# Minibinder mutations against a Pectobacterium brasiliense acyl carrier protein

Target, acyl carrier protein: MIDKKQLTDTIISIANSLDDNFSLVSSAQDTFSKMAIDSLGFVKLLVGIEERYQFEFDERDLDLSKYHTIEDLITTTYKYVNI

Starting binder: SEEDEEEEEELEETEEELRELLRRLERRRDRTERLFRRLREERDRLPGDEAEEMEERIRRAERRMMNSVEKLIRMVEGLIRETREELREVRARL

Predicted starting complex, target first:
Amino acid sequence: MIDKKQLTDTIISIANSLDDNFSLVSSAQDTFSKMAIDSLGFVKLLVGIEERYQFEFDERDLDLSKYHTIEDLITTTYKYVNI
Amino acid sequence: SEEDEEEEEELEETEEELRELLRRLERRRDRTERLFRRLREERDRLPGDEAEEMEERIRRAERRMMNSVEKLIRMVEGLIRETREELREVRARL
Repeated sequence: MIDKKQLTDTIISIANSLDDNFSLVSSAQDTFSKMAIDSLGFVKLLVGIEERYQFEFDERDLDLSKYHTIEDLITTTYKYVNI
Repeated sequence: SEEDEEEEEELEETEEELRELLRRLERRRDRTERLFRRLREERDRLPGDEAEEMEERIRRAERRMMNSVEKLIRMVEGLIRETREELREVRARL
């Protein structure tokens, strides 16, 4: 069982490990556009989360357009890790 | 120029990362296919109505897992094509 604070901290850490030198994630409320995450960064983030928590996102959850902020991704991920 | 050479190196590194990611996803797809082959072998050892019920569960899980990994593969393949196009442009400037 993963608590939401731990999940948040981990996803922010994964996002920051992907290293775009121009943007650092400091908050779950940071938008994907503010962080300048491109399609490559997004795919690496999704796969990183999948590998860290040993699940696979459903096809519908793989689109960047679904997510405005990191919090949106955390909320979606939470459904998988608490099943 | 130095800027173009740096950009070329960055793009080459990006392409290498994407190809490694693609290989990992392809291995995941292969493992998933093998899993469902084994499950259908188990299905074949069940009586008819149990086998039919198991096949329905297998098809639902297979569709979900295969659609997901294949979409990721398509996304990564697209990124590789974009990266190679950028490389072509940079190399033409060098």

All structures and binding effects were predictions from evaluating modelled complexes, and none was measured.

## Round 1: S68Q

Note on S68Q: predicted binding went down sharply. S68, in binder helix 2, had hydrogen-bonded to the backbone of target F57. The mutant could not be placed reliably on the target, perhaps because glutamine was too long for such a close approach.

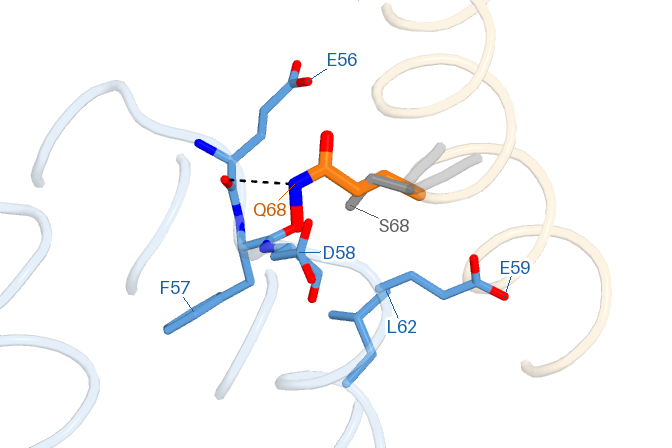
S68Q near target F57, D58 and E59, with the old side chain gray, the new one orange and target residues blue. These views use one predicted model apiece and draw its polar contacts as dashes; only those that persist from model to model count as bonds in the text.

## Round 2: M65E

Engineered into the baseline, M65E preserved predicted binding and was not kept. The helix 2 methionine had only grazed target E56. Glutamate put a like charge beside that residue, apparently at little cost.

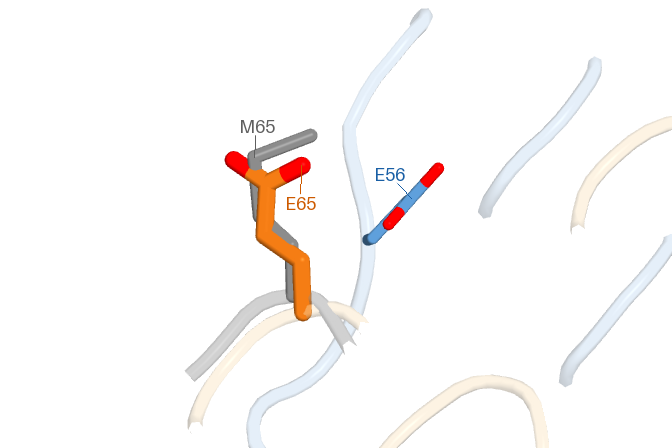
M65E beside target E56.

## Round 3: K71R

K71R was expected to lower affinity for the target. The helix 2 lysine had lain against target E59 and L62 and formed a salt bridge with D63. Arginine kept the charge but gave no dependable binding mode, suggesting that its broader tip fitted poorly.

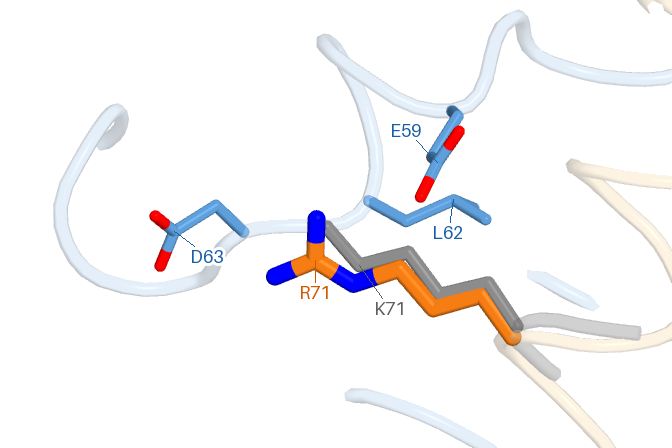
K71R with target E59, L62 and D63.

## Round 4: T14F, E17W, R24H

A quick pass on T14F, E17W and R24H predicted serious harm to binding. In helix 1, T14 had brushed target L40, while E17 and R24 had paired with target K44 and E51. The mutant's placement was uncertain. Trading charge pairs for rings was a plausible cause, though the mutations were not separated.

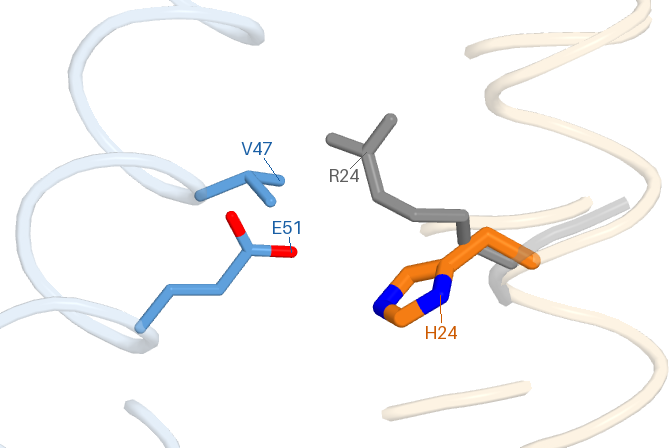
R24H, overlaid on the earlier pose, near target V47 and E51.

## Round 5: L18F, M75Q, V76I

Against the baseline, L18F, M75Q and V76I were predicted to make a much poorer binder. L18 had rested on target L40 and M75 on V43, which V76 touched lightly. No trustworthy complex emerged. Added bulk or a polar amide might have disturbed this hydrophobic patch.

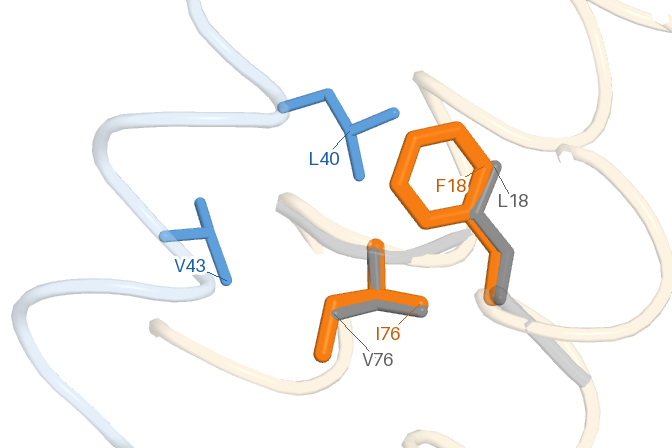
L18F and V76I, overlaid on the earlier pose, near target L40 and V43.

## Round 6: R28K, L72Y, L79Q

Note on R28K, L72Y and L79Q: predicted binding fell steeply. R28 had bridged target E50 and E56, L72 had sat against V47 and L62, and L79 had met S39. The mutant found no convincing orientation. Lysine might have spanned the glutamates less well, or the larger, more polar leucine replacements might have fitted badly.

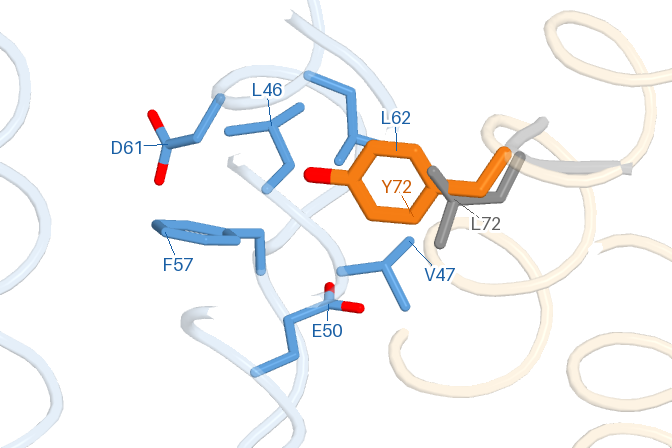
L72Y, overlaid on the earlier pose, among target V47, E50, F57 and L62.

## Round 7: M65R

Engineered into the baseline, M65R greatly tightened predicted binding and was carried forward. Methionine's glancing contact with target E56 became a salt bridge, and neighboring binder R64 gained one with target D58. Since glutamate here had changed little, the benefit probably came from a long, positive side chain reaching this acidic loop.

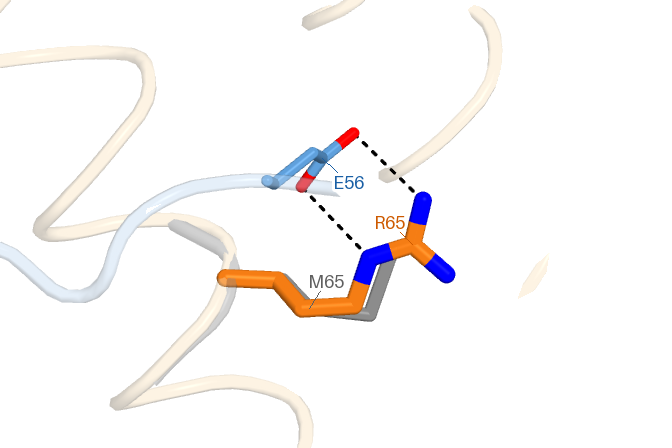
M65R beside target E56.

## Round 8: L18A, L35R, L79I

L18A, L35R and L79I together were expected to raise affinity, and they joined the baseline. A18 still touched target L40. I79 kept leucine's contacts with target S39 and L40 but not V43, while position 35 stayed clear of the target.

Elsewhere, binder L21 reached target V43, M75 reached F42, and R74 formed a salt bridge with E59. The helices may have settled more favorably, but no single mutation could be credited.

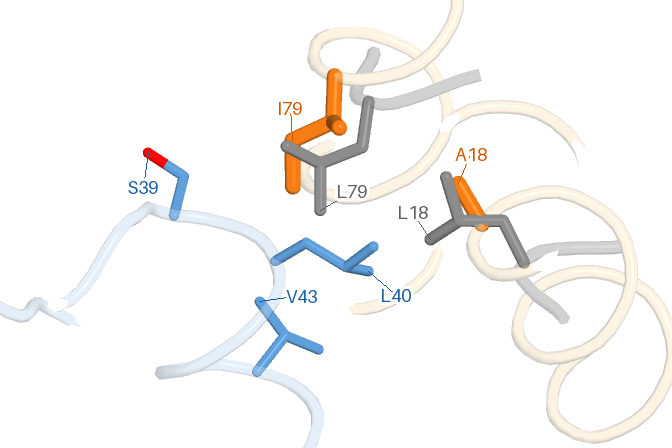
L79I and L18A near target S39, L40 and V43.

## Round 9: L21I

A quick pass on L21I suggested that it was binding-neutral in the model, and leucine stayed. The helix 1 side chain shifted from target V43 and V47 to K44, and binder L72 lost touch with V47. The new contact may have offset those losses.

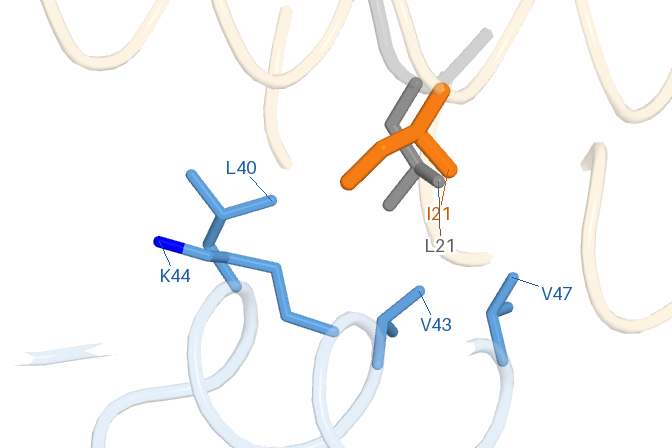
L21I among target L40, V43, K44 and V47.

## Round 10: E17I, R28Y, R64N

Against the baseline, E17I, R28Y and R64N were predicted to leave a far poorer binder. I17 lay against target L40 and K44 but could not pair with the lysine's charge. Y28 hydrogen-bonded to target E56, giving up arginine's bridge to E50, and N64 let go of D58. Binder K71 also lost its bridge to D63. Neutral contacts apparently could not make up for the lost charge pairs.

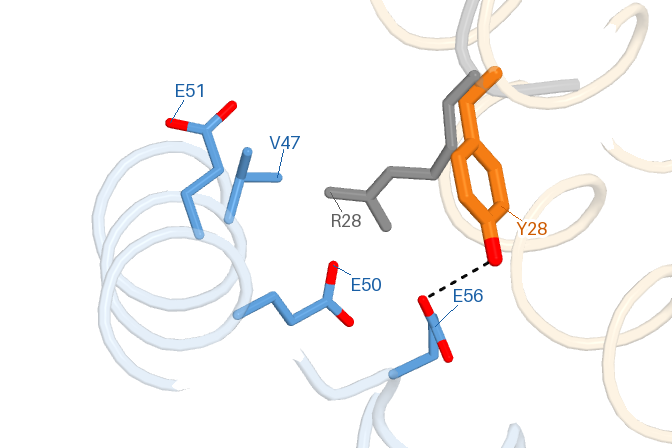
R28Y near target V47, E50, E51 and E56.

## Round 11: L25P, R64H, R74Y

Note on L25P, R64H and R74Y: predicted binding went down. P25 lost leucine's faint contact with target V47, and proline could have distorted helix 1. H64 held target D58 by a hydrogen bond in place of a salt bridge, while Y74 gave up the pairing with E59. Binder K71 lost target D63 and M75 lost F42 and V43, so the damage seemed to spread despite added contacts from L21 and R24.

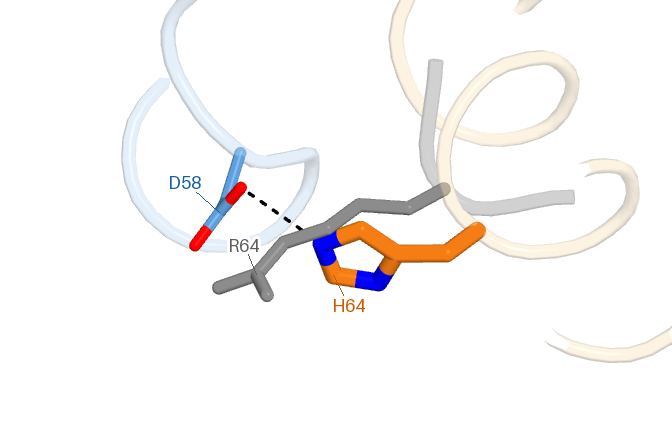
R64H beside target D58.

## Round 12: R19A

Engineered into the baseline, R19A left predicted binding essentially unchanged and was not adopted. Neither side chain at this helix 1 position made a lasting contact with the target, which probably explained the tolerance.

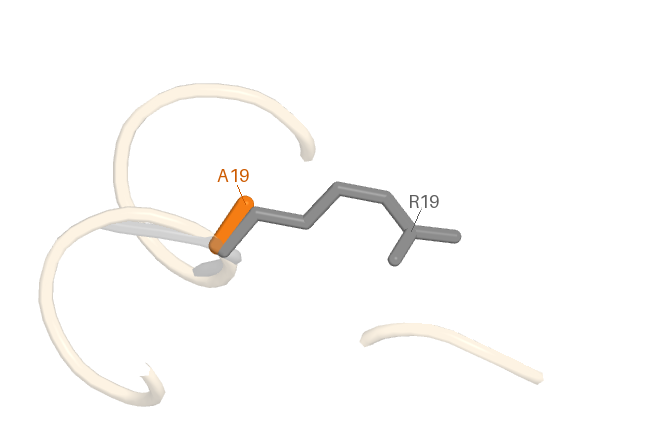
R19A, with no target residue close enough to draw.

## Round 13: T32H, R64L, I79F

T32H, R64L and I79F were expected to raise affinity, and the combination became the baseline. H32 hydrogen-bonded to target E56, where threonine had made no steady contact. L64 rested against target D58 without arginine's salt bridge, and F79 kept L40 but left S39.

Binder R65 now paired with target D58 as well and hydrogen-bonded to the E56 backbone, possibly making R64's charge dispensable. The predicted gain belonged to the set, and came even though binder E17 neared the like-charged target D19 and L72 lost V47.

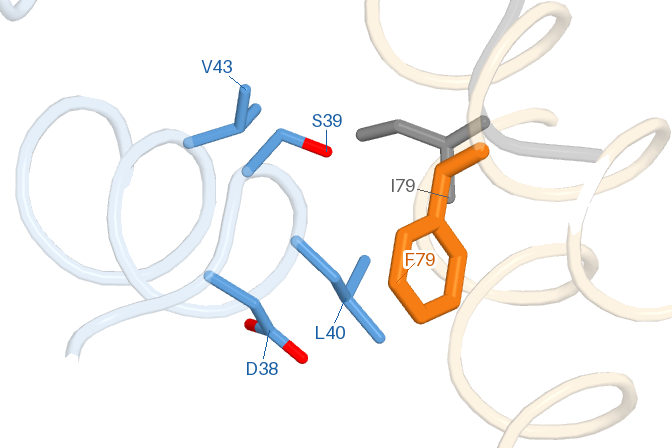
I79F near target D38, S39, L40 and V43.

## Round 14: L25S, R65A, N67Y

A quick pass on L25S, R65A and N67Y predicted a large loss of binding. S25 no longer brushed target V47, and Y67 lay against E59 much as asparagine had. A65 lost all of arginine's interactions with target E56 and D58. Binder L64, S68 and K71 also lost contacts along that stretch. Given round 7, removing R65 was the likeliest cause, though it was not tested alone.

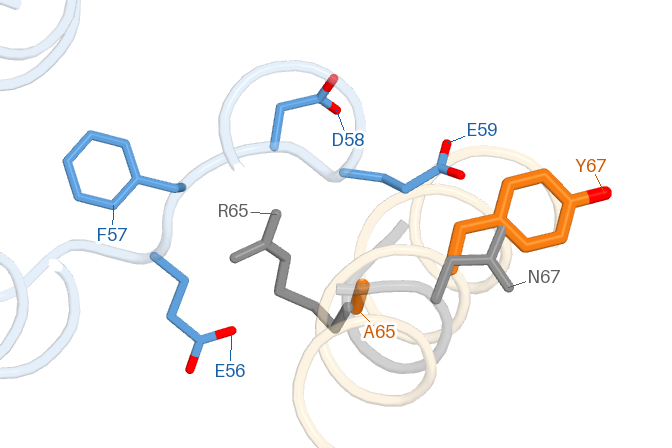
R65A and N67Y along target E56, F57, D58 and E59.

## Round 15: T14D, K71M, L72E

Against the baseline, T14D, K71M and L72E were predicted to give a poorer binder. D14 stayed peripheral, skimming target N21 and L40. M71 kept lysine's contacts with target E59 and L62 but lost the D63 salt bridge. E72 still touched target L62 while bringing negative charge close to E50. The lost attraction and added repulsion could both have contributed.

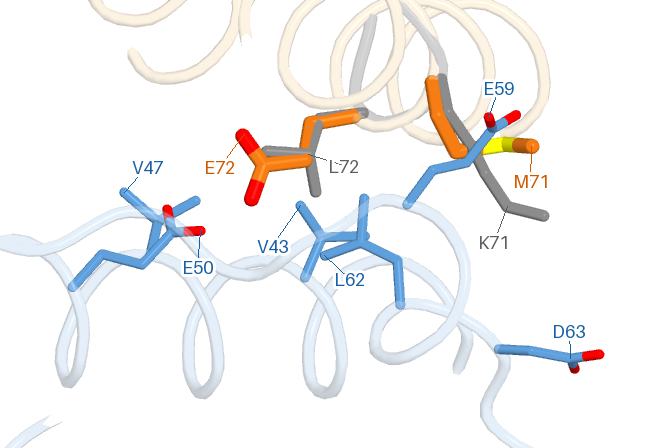
L72E and K71M near target V47, E50, L62 and D63.

## Round 16: T14N, R28M, R65Y

Note on T14N, R28M and R65Y: predicted binding dropped heavily. T14 had been marginal at target L40, but R28 had bridged target E50 and E56, and R65 had bridged E56 and D58. The mutant could not be positioned with confidence, probably because both arginines facing this acidic patch were gone.

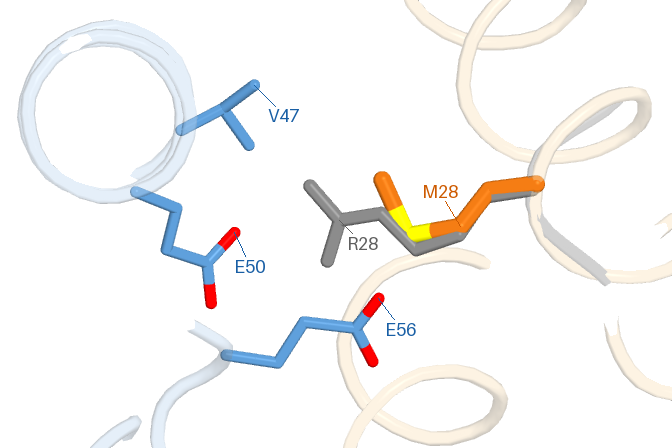
R28M, overlaid on the earlier pose, near target V47, E50 and E56.

## The resulting design

The round 13 design was the best overall, with a confidently modelled interface and far better predicted binding than the start. It carried L18A, T32H, L35R, R64L, M65R and L79F, the last by way of isoleucine.

Final binder: SEEDEEEEEELEETEEEARELLRRLERRRDRHERRFRRLREERDRLPGDEAEEMEERIRRAERLRMNSVEKLIRMVEGFIRETREELREVRARL

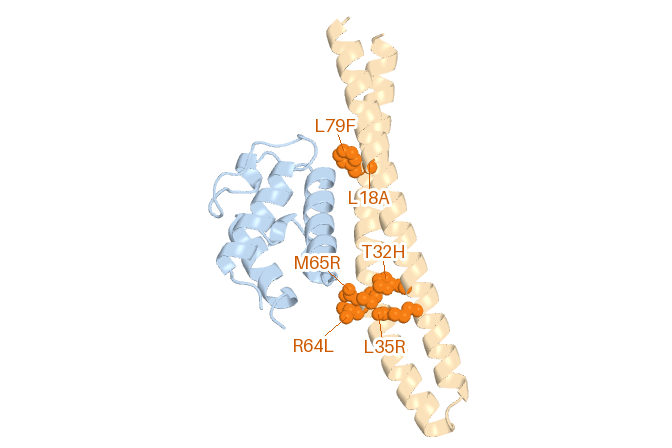
The final complex, with the target pale blue, the binder pale orange and side chains that differ from the start as orange spheres.

## What this target wants from a binder

The predictions favored positive side chains facing the target's acidic residues. The clearest case was binder R65, at target E56 and D58. Binder R28 met target E50 and E56, R24 met E51, K71 met D63 and R74 met E59, while E17 supplied the opposite charge for target K44. Position 64 could do without a charge in a design where R65 covered D58.

Beside these charge pairs, the models favored nonpolar residues over target L40, V43, V47 and L62, supplied by binder A18, L21, L72, M75, V76 and F79. Size had some latitude, since alanine at 18 and phenylalanine at 79 each appeared in an improved combination. The small S68 suited the close approach to the target backbone at F57 and E59, and H32 added a hydrogen bond to E56.

The predictions argued against glutamine at 68 and arginine at 71, each unfavorable alone. On evidence from combined mutations, they also disfavored removing R28, R65 or the E17 charge, placing polar or acidic residues on the hydrophobic patch, and putting proline within helix 1.